Side-chain swaps in a nanobody against a bacterial nucleotidyltransferase substrate binding protein-like protein

Target sequence: MYDLSLLKEKLQQINDALSRIEKRSSAVKAPADFMKTDANQDKLDAIAMLLIAIGESFKKIDKETEGSFLKKYPEIDWKGVIGVRHVLAHDYFDIDVEEIYKICKQDIPVLRKVISRMLSEMK

Starting nanobody sequence: QVQLVETGGGLVQPGGSLRLSCTASGFTISNYVMNWVRQAPGKGLEWLSSIGGYFNIKLYADSVKGRFTISRDNAKNTLYLQMNSLQPDDTAVYFCAKNESGDVNDEELYWGQGTQVTVSS

Co-folded model of the target and the binder:
Amino acid sequence: MYDLSLLKEKLQQINDALSRIEKRSSAVKAPADFMKTDANQDKLDAIAMLLIAIGESFKKIDKETEGSFLKKYPEIDWKGVIGVRHVLAHDYFDIDVEEIYKICKQDIPVLRKVISRMLSEMK
Amino acid sequence: QVQLVETGGGLVQPGGSLRLSCTASGFTISNYVMNWVRQAPGKGLEWLSSIGGYFNIKLYADSVKGRFTISRDNAKNTLYLQMNSLQPDDTAVYFCAKNESGDVNDEELYWGQGTQVTVSS
């Protein structure tokens, strides 16, 4: 049996990290935009770090809930989320800008909606 | 040139199943949010399901949740819709559609020609 109060806290921390990703990617209109300025490259690096942290946080949630919590939300491939580090660390010095852009524009908005639903359903 | 070709429609009895396919050319489906939409006779368009993103997000309208399954085979550049427990009100032309941009919030869609599904007893 897992502690729902701690689970809520972790989900809120993940939600904050997702908001920070959306903020940093809001002006980016194409993958190449990440590389146009030093400021945009800093945003890319921050997004990568936040994604790794999110993946590790979901890994801990899945372990602590013995797989029983994330399976309730099958619209997301949670193995992909937990393993997101593989796309970011394919080469330690080479961040996959195309995949980061796809995650930012296609995955993050939906993942935020799923997290909001998780939080609302735990009340 | 961008092209979407739907196949697999036909006549089925209530309770039956069909699998629709949509083969894409001119673009790579894994880079876009892909959708299934239908139009019943004399009705407007109804969004059914979407698939996209790096995390393979799958979304369903309440009307088909639990009965329909969206999937894709990126190696074949093909989108699928498995339809189970079909009922007469599922009778419609089924279209696959691509979001015009790579942004999940973009509502502008590029459409295929559609495939007819008829469910009748």

The site on this nucleotidyltransferase substrate binding protein-like protein was mostly helical, running from about E99 to V110, with the E75–D77 loop and a helical patch around G80 and V81 alongside. The nanobody laid CDR2 across these elements, while CDR1 met target K102 and Q106, and CDR3 met target K105, Q106 and P109. Numbering is sequential along each chain and follows no antibody scheme.

All structures and binding effects here were computed, not measured. Each mutant was made from the parent, meaning the best design at that point.

1. The predicted outcome of G53Q was a large loss of binding. In the parent, this CDR2 glycine hydrogen-bonded through its backbone to target Q106, whereas the mutant could not be placed on the target reliably. Glycine takes little room and allows unusual backbone angles, and either property may have mattered. The starting design stayed the parent.

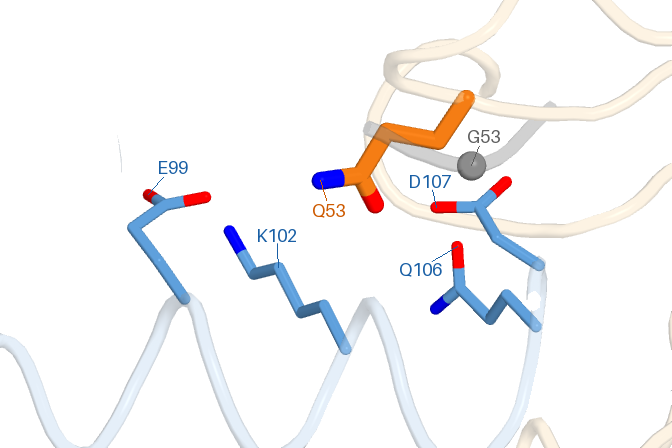
G53Q is shown with target E99, K102, Q106 and D107, with the old residue in gray, the new side chain in orange and target residues in blue. In every panel, a dashed line is a polar contact in that particular model; the text follows the consensus of the predictions, so the two can differ.

2. With Y54W, the modelled complex seemed far more loosely bound. The CDR2 tyrosine had rested against target V87, E99 and I103, its backbone bonded to D107. Tryptophan gave no dependable binding mode, perhaps because its wider ring could not fit without displacing that backbone. The swap was dropped.

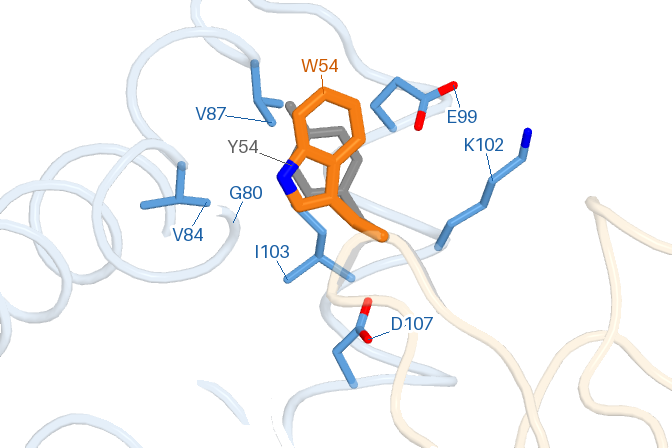
Y54W is shown with target residues including V87, E99, I103 and D107.

3. Applied together to the parent, S30N, G53A and F55G strongly disfavored predicted binding. Binder S30, in CDR1, had made a backbone hydrogen bond to target K102, and binder G53 one to Q106. F55, in CDR2, had nestled among target G80, V81, V84, I103 and D107, with backbone bonds to D77 and D107. The mutant found no convincing position and was discarded. Removing the ring was a plausible cause, but the three effects could not be separated.

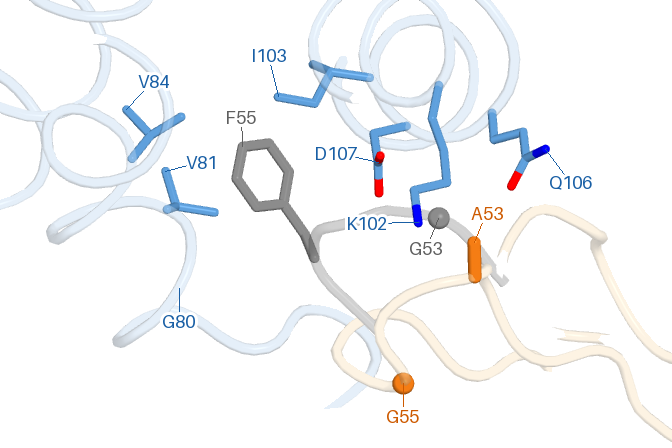
F55G and G53A are laid onto the parent's pose, near target G80, V81, I103, Q106 and D107.

4. The computed outcome of F55Y alone was a large loss of binding. Tyrosine added only a hydroxyl to the ring, yet the nanobody's placement became uncertain. The phenylalanine's surroundings, notably target V81, V84 and I103, were largely nonpolar, so there was probably no room or no suitable partner for a polar tip. The parent kept F55.

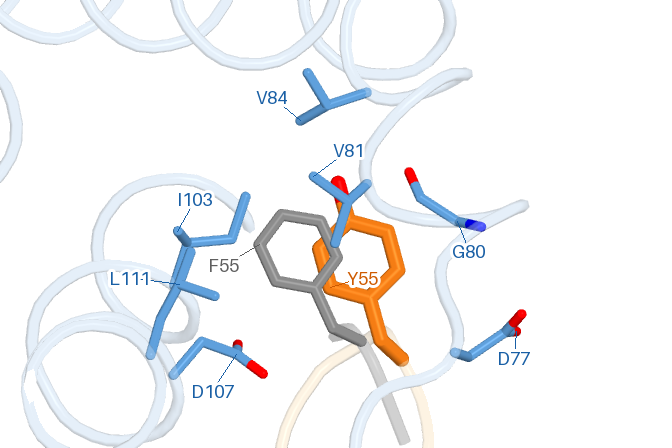
F55Y is laid onto the parent's pose, with target G80, V81, V84, I103 and L111 around it.

5. With Y54M, F55R and I57A, the predicted complex seemed much more loosely bound. These three CDR2 side chains had supplied much of the nonpolar contact: Y54 against target V87 and I103, F55 in its pocket, and I57 against target I76, D107 and V110. The mutant lost both rings, gained a charge and shortened the isoleucine. No trustworthy pose remained from which to apportion blame, and the parent stood.

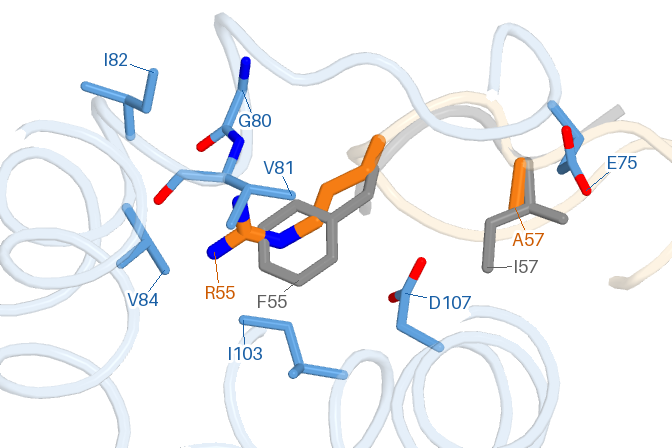
F55R and I57A are overlaid on the parent's pose, beside target E75, V81, V84, I103 and D107.

6. Applied by itself, F55R strongly disfavored binding in the prediction and left no well-defined complex. Arginine might have been expected to pair with target D77 or D107, but the parent's hydrogen bonds to those residues came from its backbone. The side chain occupied a greasy recess, where burying a charge was probably costly. This swap alone could have sunk the previous mutant, and it was not kept.

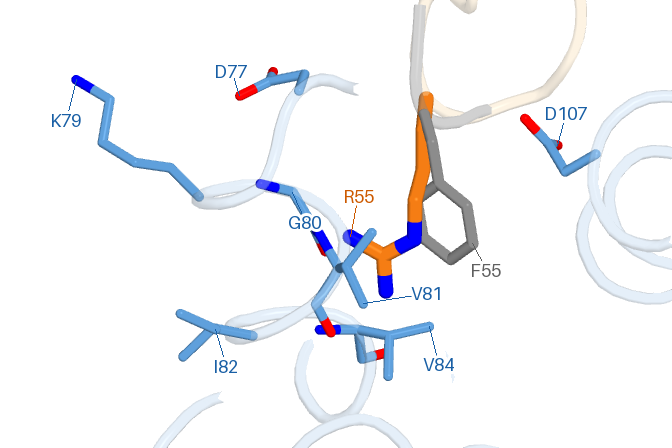
F55R is overlaid on the parent's pose, with target D77, G80, V81, V84 and D107.

7. The predicted outcome of S30Y, G52S and Y54S was a gain in binding. Binder Y30 kept the backbone bond to target K102, and its side chain now lay against and hydrogen-bonded to both E99 and K102. Binder S54 gave up the tyrosine's contact with target V87 but hydrogen-bonded to E99, while still touching I103 and holding its backbone bond to D107. Binder S52, like the glycine, only grazed target Q106 and D107. The new polar contacts to charged helix residues were the likely benefit, though no swap was isolated. This mutant became the parent.

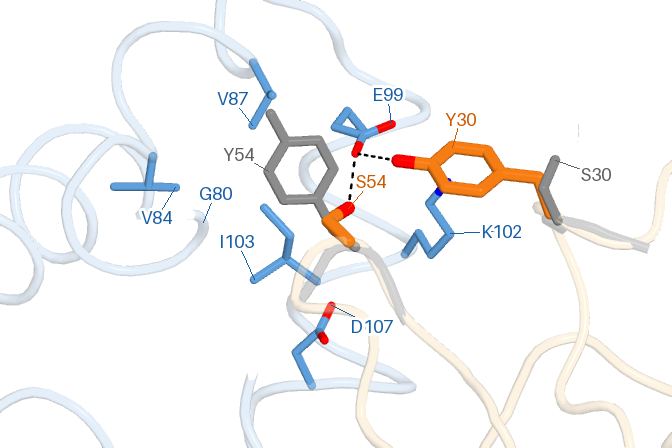
Y54S and S30Y are shown with target V87, E99, K102, I103 and D107.

8. With L59W, the modelled complex seemed more loosely bound. The CDR2 leucine had leaned on target E75; tryptophan lay against target V110 instead, and binder Y30 lost its backbone bond to target K102. That distant change suggested that the bulky ring had shifted the nanobody on its site. Leucine was retained.

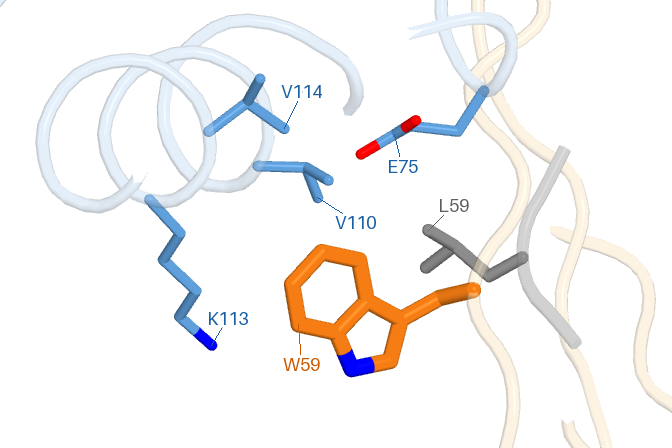
L59W is shown with target E75, V110, K113 and V114.

9. Applied to the parent, L59T heavily disfavored predicted binding and was rejected. Where leucine had covered target E75, the shorter, more polar threonine gave no reliable pose. Taken with the tryptophan result, this suggested that leucine's size and shape suited the position, although that modest contact hardly explained so large a loss.

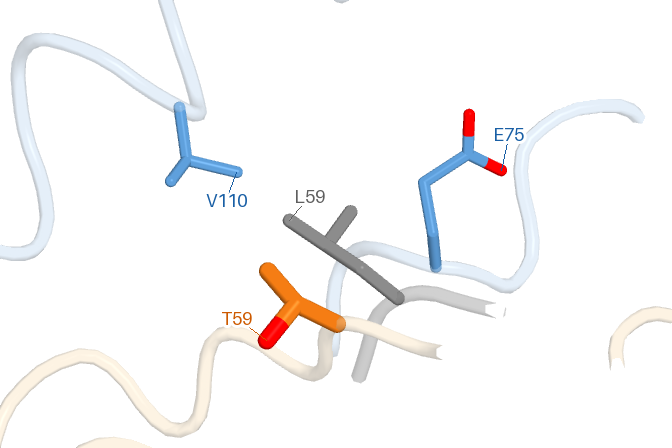
L59T is shown with target E75 and V110.

10. The computed outcome of Y32F and V33L in CDR1, with D103K in CDR3, was a large loss of binding. Binder position 32 only brushed target Q106 with either ring. Binder L33 gained a backbone bond to Q106 and contact with V110, while binder K103 lost the aspartate's faint contact with target K105, possibly through charge repulsion. Elsewhere, binder N31 and S52 gained hydrogen bonds to target K102 and D107, respectively, but Y30 lost its hold on target E99 and its backbone bond to K102. The additions apparently did not make up for that disturbance, and all three swaps were dropped.

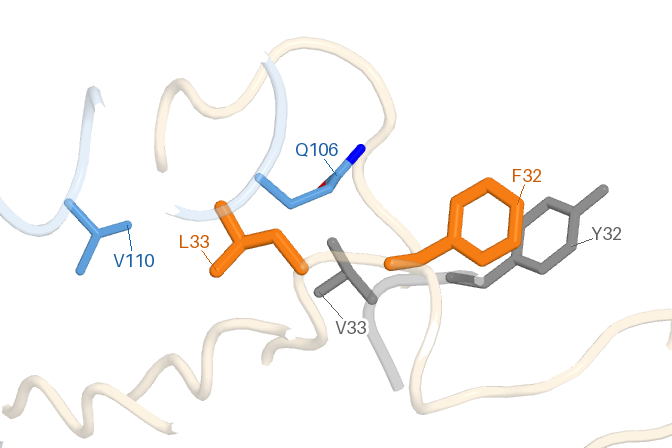
V33L and Y32F are shown with target Q106 and V110.

11. With F55N, the predicted complex seemed far more loosely bound. The parent's ring still sat among target G80, V81, V84 and I103, and with asparagine the nanobody had no settled position. A small polar amide presumably could not replace that buried hydrophobic surface. The parent was unchanged.

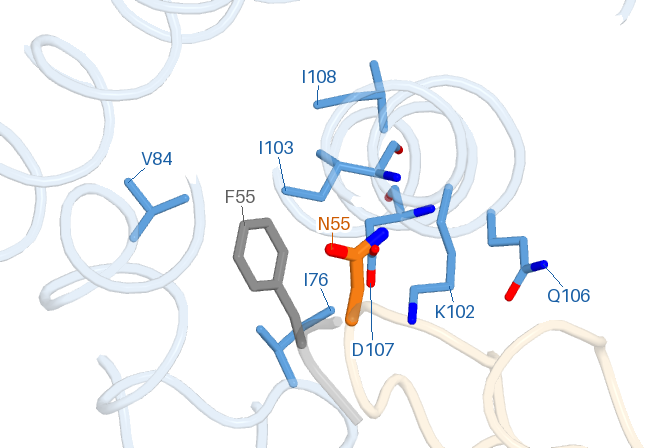
F55N is laid onto the parent's pose, near target I76, V84, I103 and D107.

12. Introduced into the parent, I57K strongly disfavored modelled binding. Isoleucine had fitted against target D107 and V110, whereas lysine yielded no credible complex despite the acidic residues nearby. Branched, nonpolar packing probably counted for more here than a possible salt bridge, and I57 stayed.

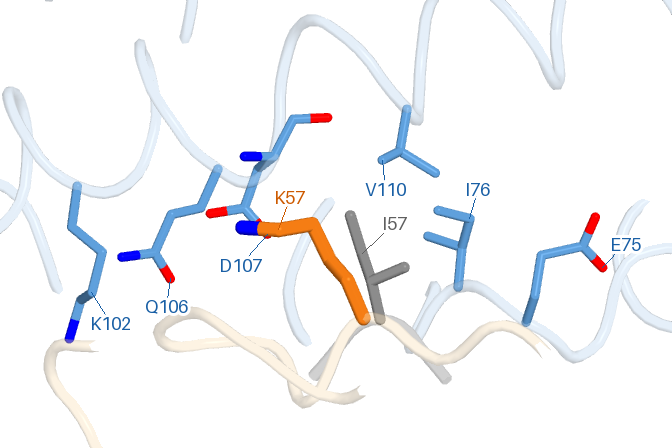
I57K is laid onto the parent's pose, beside target E75, I76, D107 and V110.

13. The predicted outcome of G102M, in CDR3, was a gain in binding. The glycine had offered only a backbone hydrogen bond to target Q106. Methionine preserved it and added packing against target Y101 and K102. Its flexible, nonpolar chain plausibly suited an aromatic ring and the aliphatic stem of a lysine. This mutant became the parent.

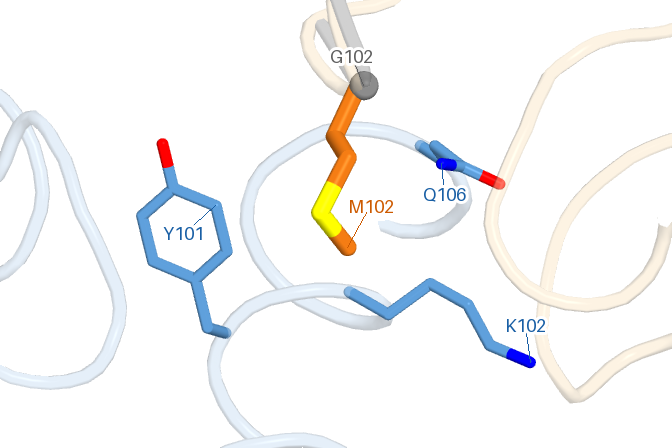
Binder G102M is shown with target Y101, K102 and Q106.

14. With G53Q, now in the updated parent, the modelled complex again seemed far more loosely bound. This time the pose could be read: glutamine touched target K102, but the backbone bond to Q106 was gone. Binder Y30 also lost its packing against target E99 and its hydrogen bonds to K102. New contacts from binder N31, S52 and F55 to target K102, D107 and L111, respectively, did not compensate. The added side chain appeared to pry its neighbors out of register, and glycine was kept.

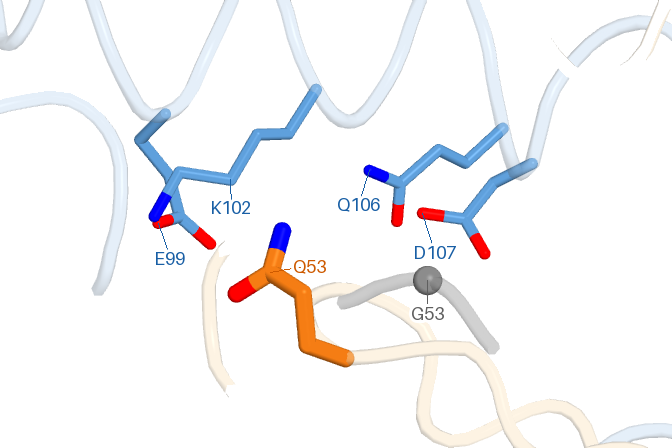
G53Q is shown with target E99, K102, Q106 and D107.

15. Applied to the parent, G53K sharply disfavored predicted binding and was discarded. Glycine's backbone had been bonded to target Q106, while the lysine mutant could not be placed with confidence. Repulsion from target K102 and K105 may have contributed, but neutral glutamine had also failed, so crowding or backbone strain was the simpler inference.

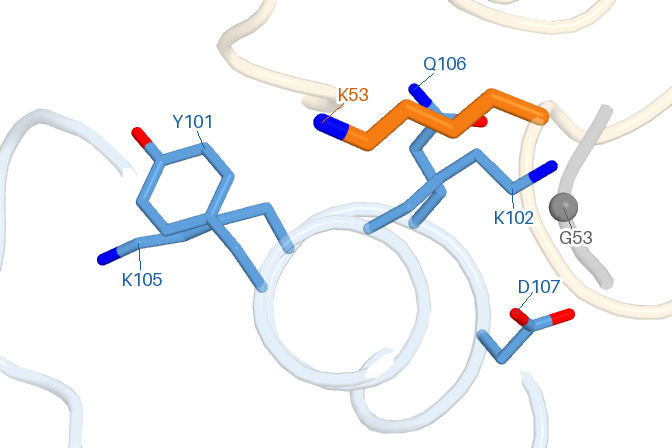
G53K is overlaid on the parent's pose, with target K102, K105, Q106 and D107.

16. The computed outcome of S52L was a gain in binding. This CDR2 serine had scarcely reached target Q106 and D107. Leucine packed against Q106, and binder I57 regained contact with target I76. Unlike its neighbor at 53, position 52 seemed to have space that a larger nonpolar side chain could usefully fill. The swap was carried forward.

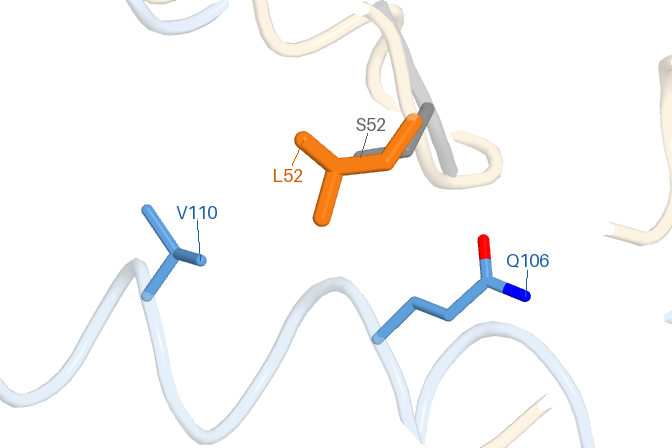
S52L is shown with target Q106 and V110.

17. With L52V, F55L and D103G, the predicted complex seemed much more loosely bound. In the parent, binder L52 lay against target Q106, F55 filled the pocket by target G80, V81 and I103, and binder D103 only skimmed target K105. Shrinking all three left no dependable pose. The earlier single swaps made position 55 the chief suspect, but leucine was not tested there alone. The parent was retained.

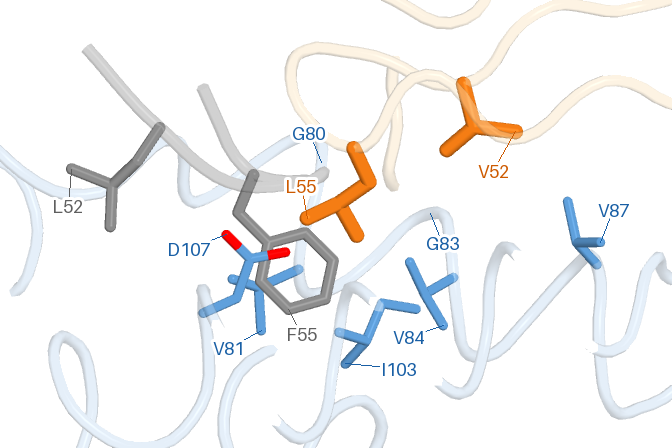
F55L and L52V are shown with target G80, V81, V84, I103 and D107.

The best design was mutant 16, which differed from the start by S30Y, G52L, Y54S and G102M. It was predicted to bind far better than the starting nanobody, and its interface was modelled with confidence.

Final sequence: QVQLVETGGGLVQPGGSLRLSCTASGFTIYNYVMNWVRQAPGKGLEWLSSILGSFNIKLYADSVKGRFTISRDNAKNTLYLQMNSLQPDDTAVYFCAKNESMDVNDEELYWGQGTQVTVSS

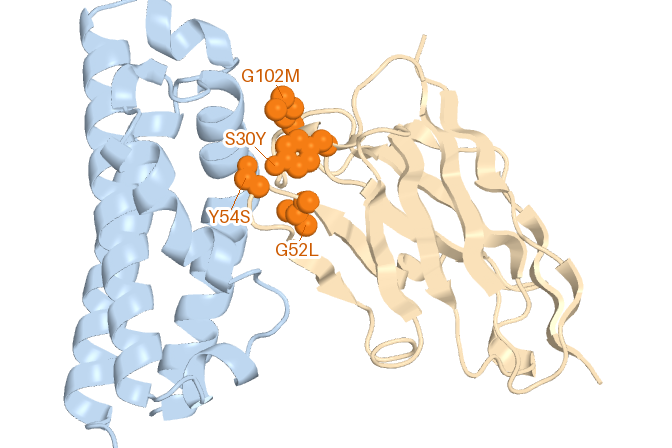
The whole final complex is shown with the target in pale blue, the binder in pale orange and the side chains that differ from the start as orange spheres.

For this target, the predictions favored an interface centered on CDR2. Binder position 55 needed phenylalanine in the pocket by target G80, V81 and I103, and position 53 needed glycine beside target Q106. Aliphatic side chains suited binder 52, 57 and 59: leucine against target Q106, isoleucine against I76 and V110, and leucine against E75. Backbone-to-backbone bonds tied binder F55, K58 and V104 to target D77, E75 and K105, respectively.

Around that core, the models favored methionine at binder 102 against target Y101 and K102. They also favored tyrosine at binder 30 and serine at 54, tested only in combination, both hydrogen-bonding to target E99. They argued against polar or charged groups at binder 55, even a single hydroxyl, and against added bulk at 53, tryptophan at 54 or 59, lysine at 57 and threonine at 59.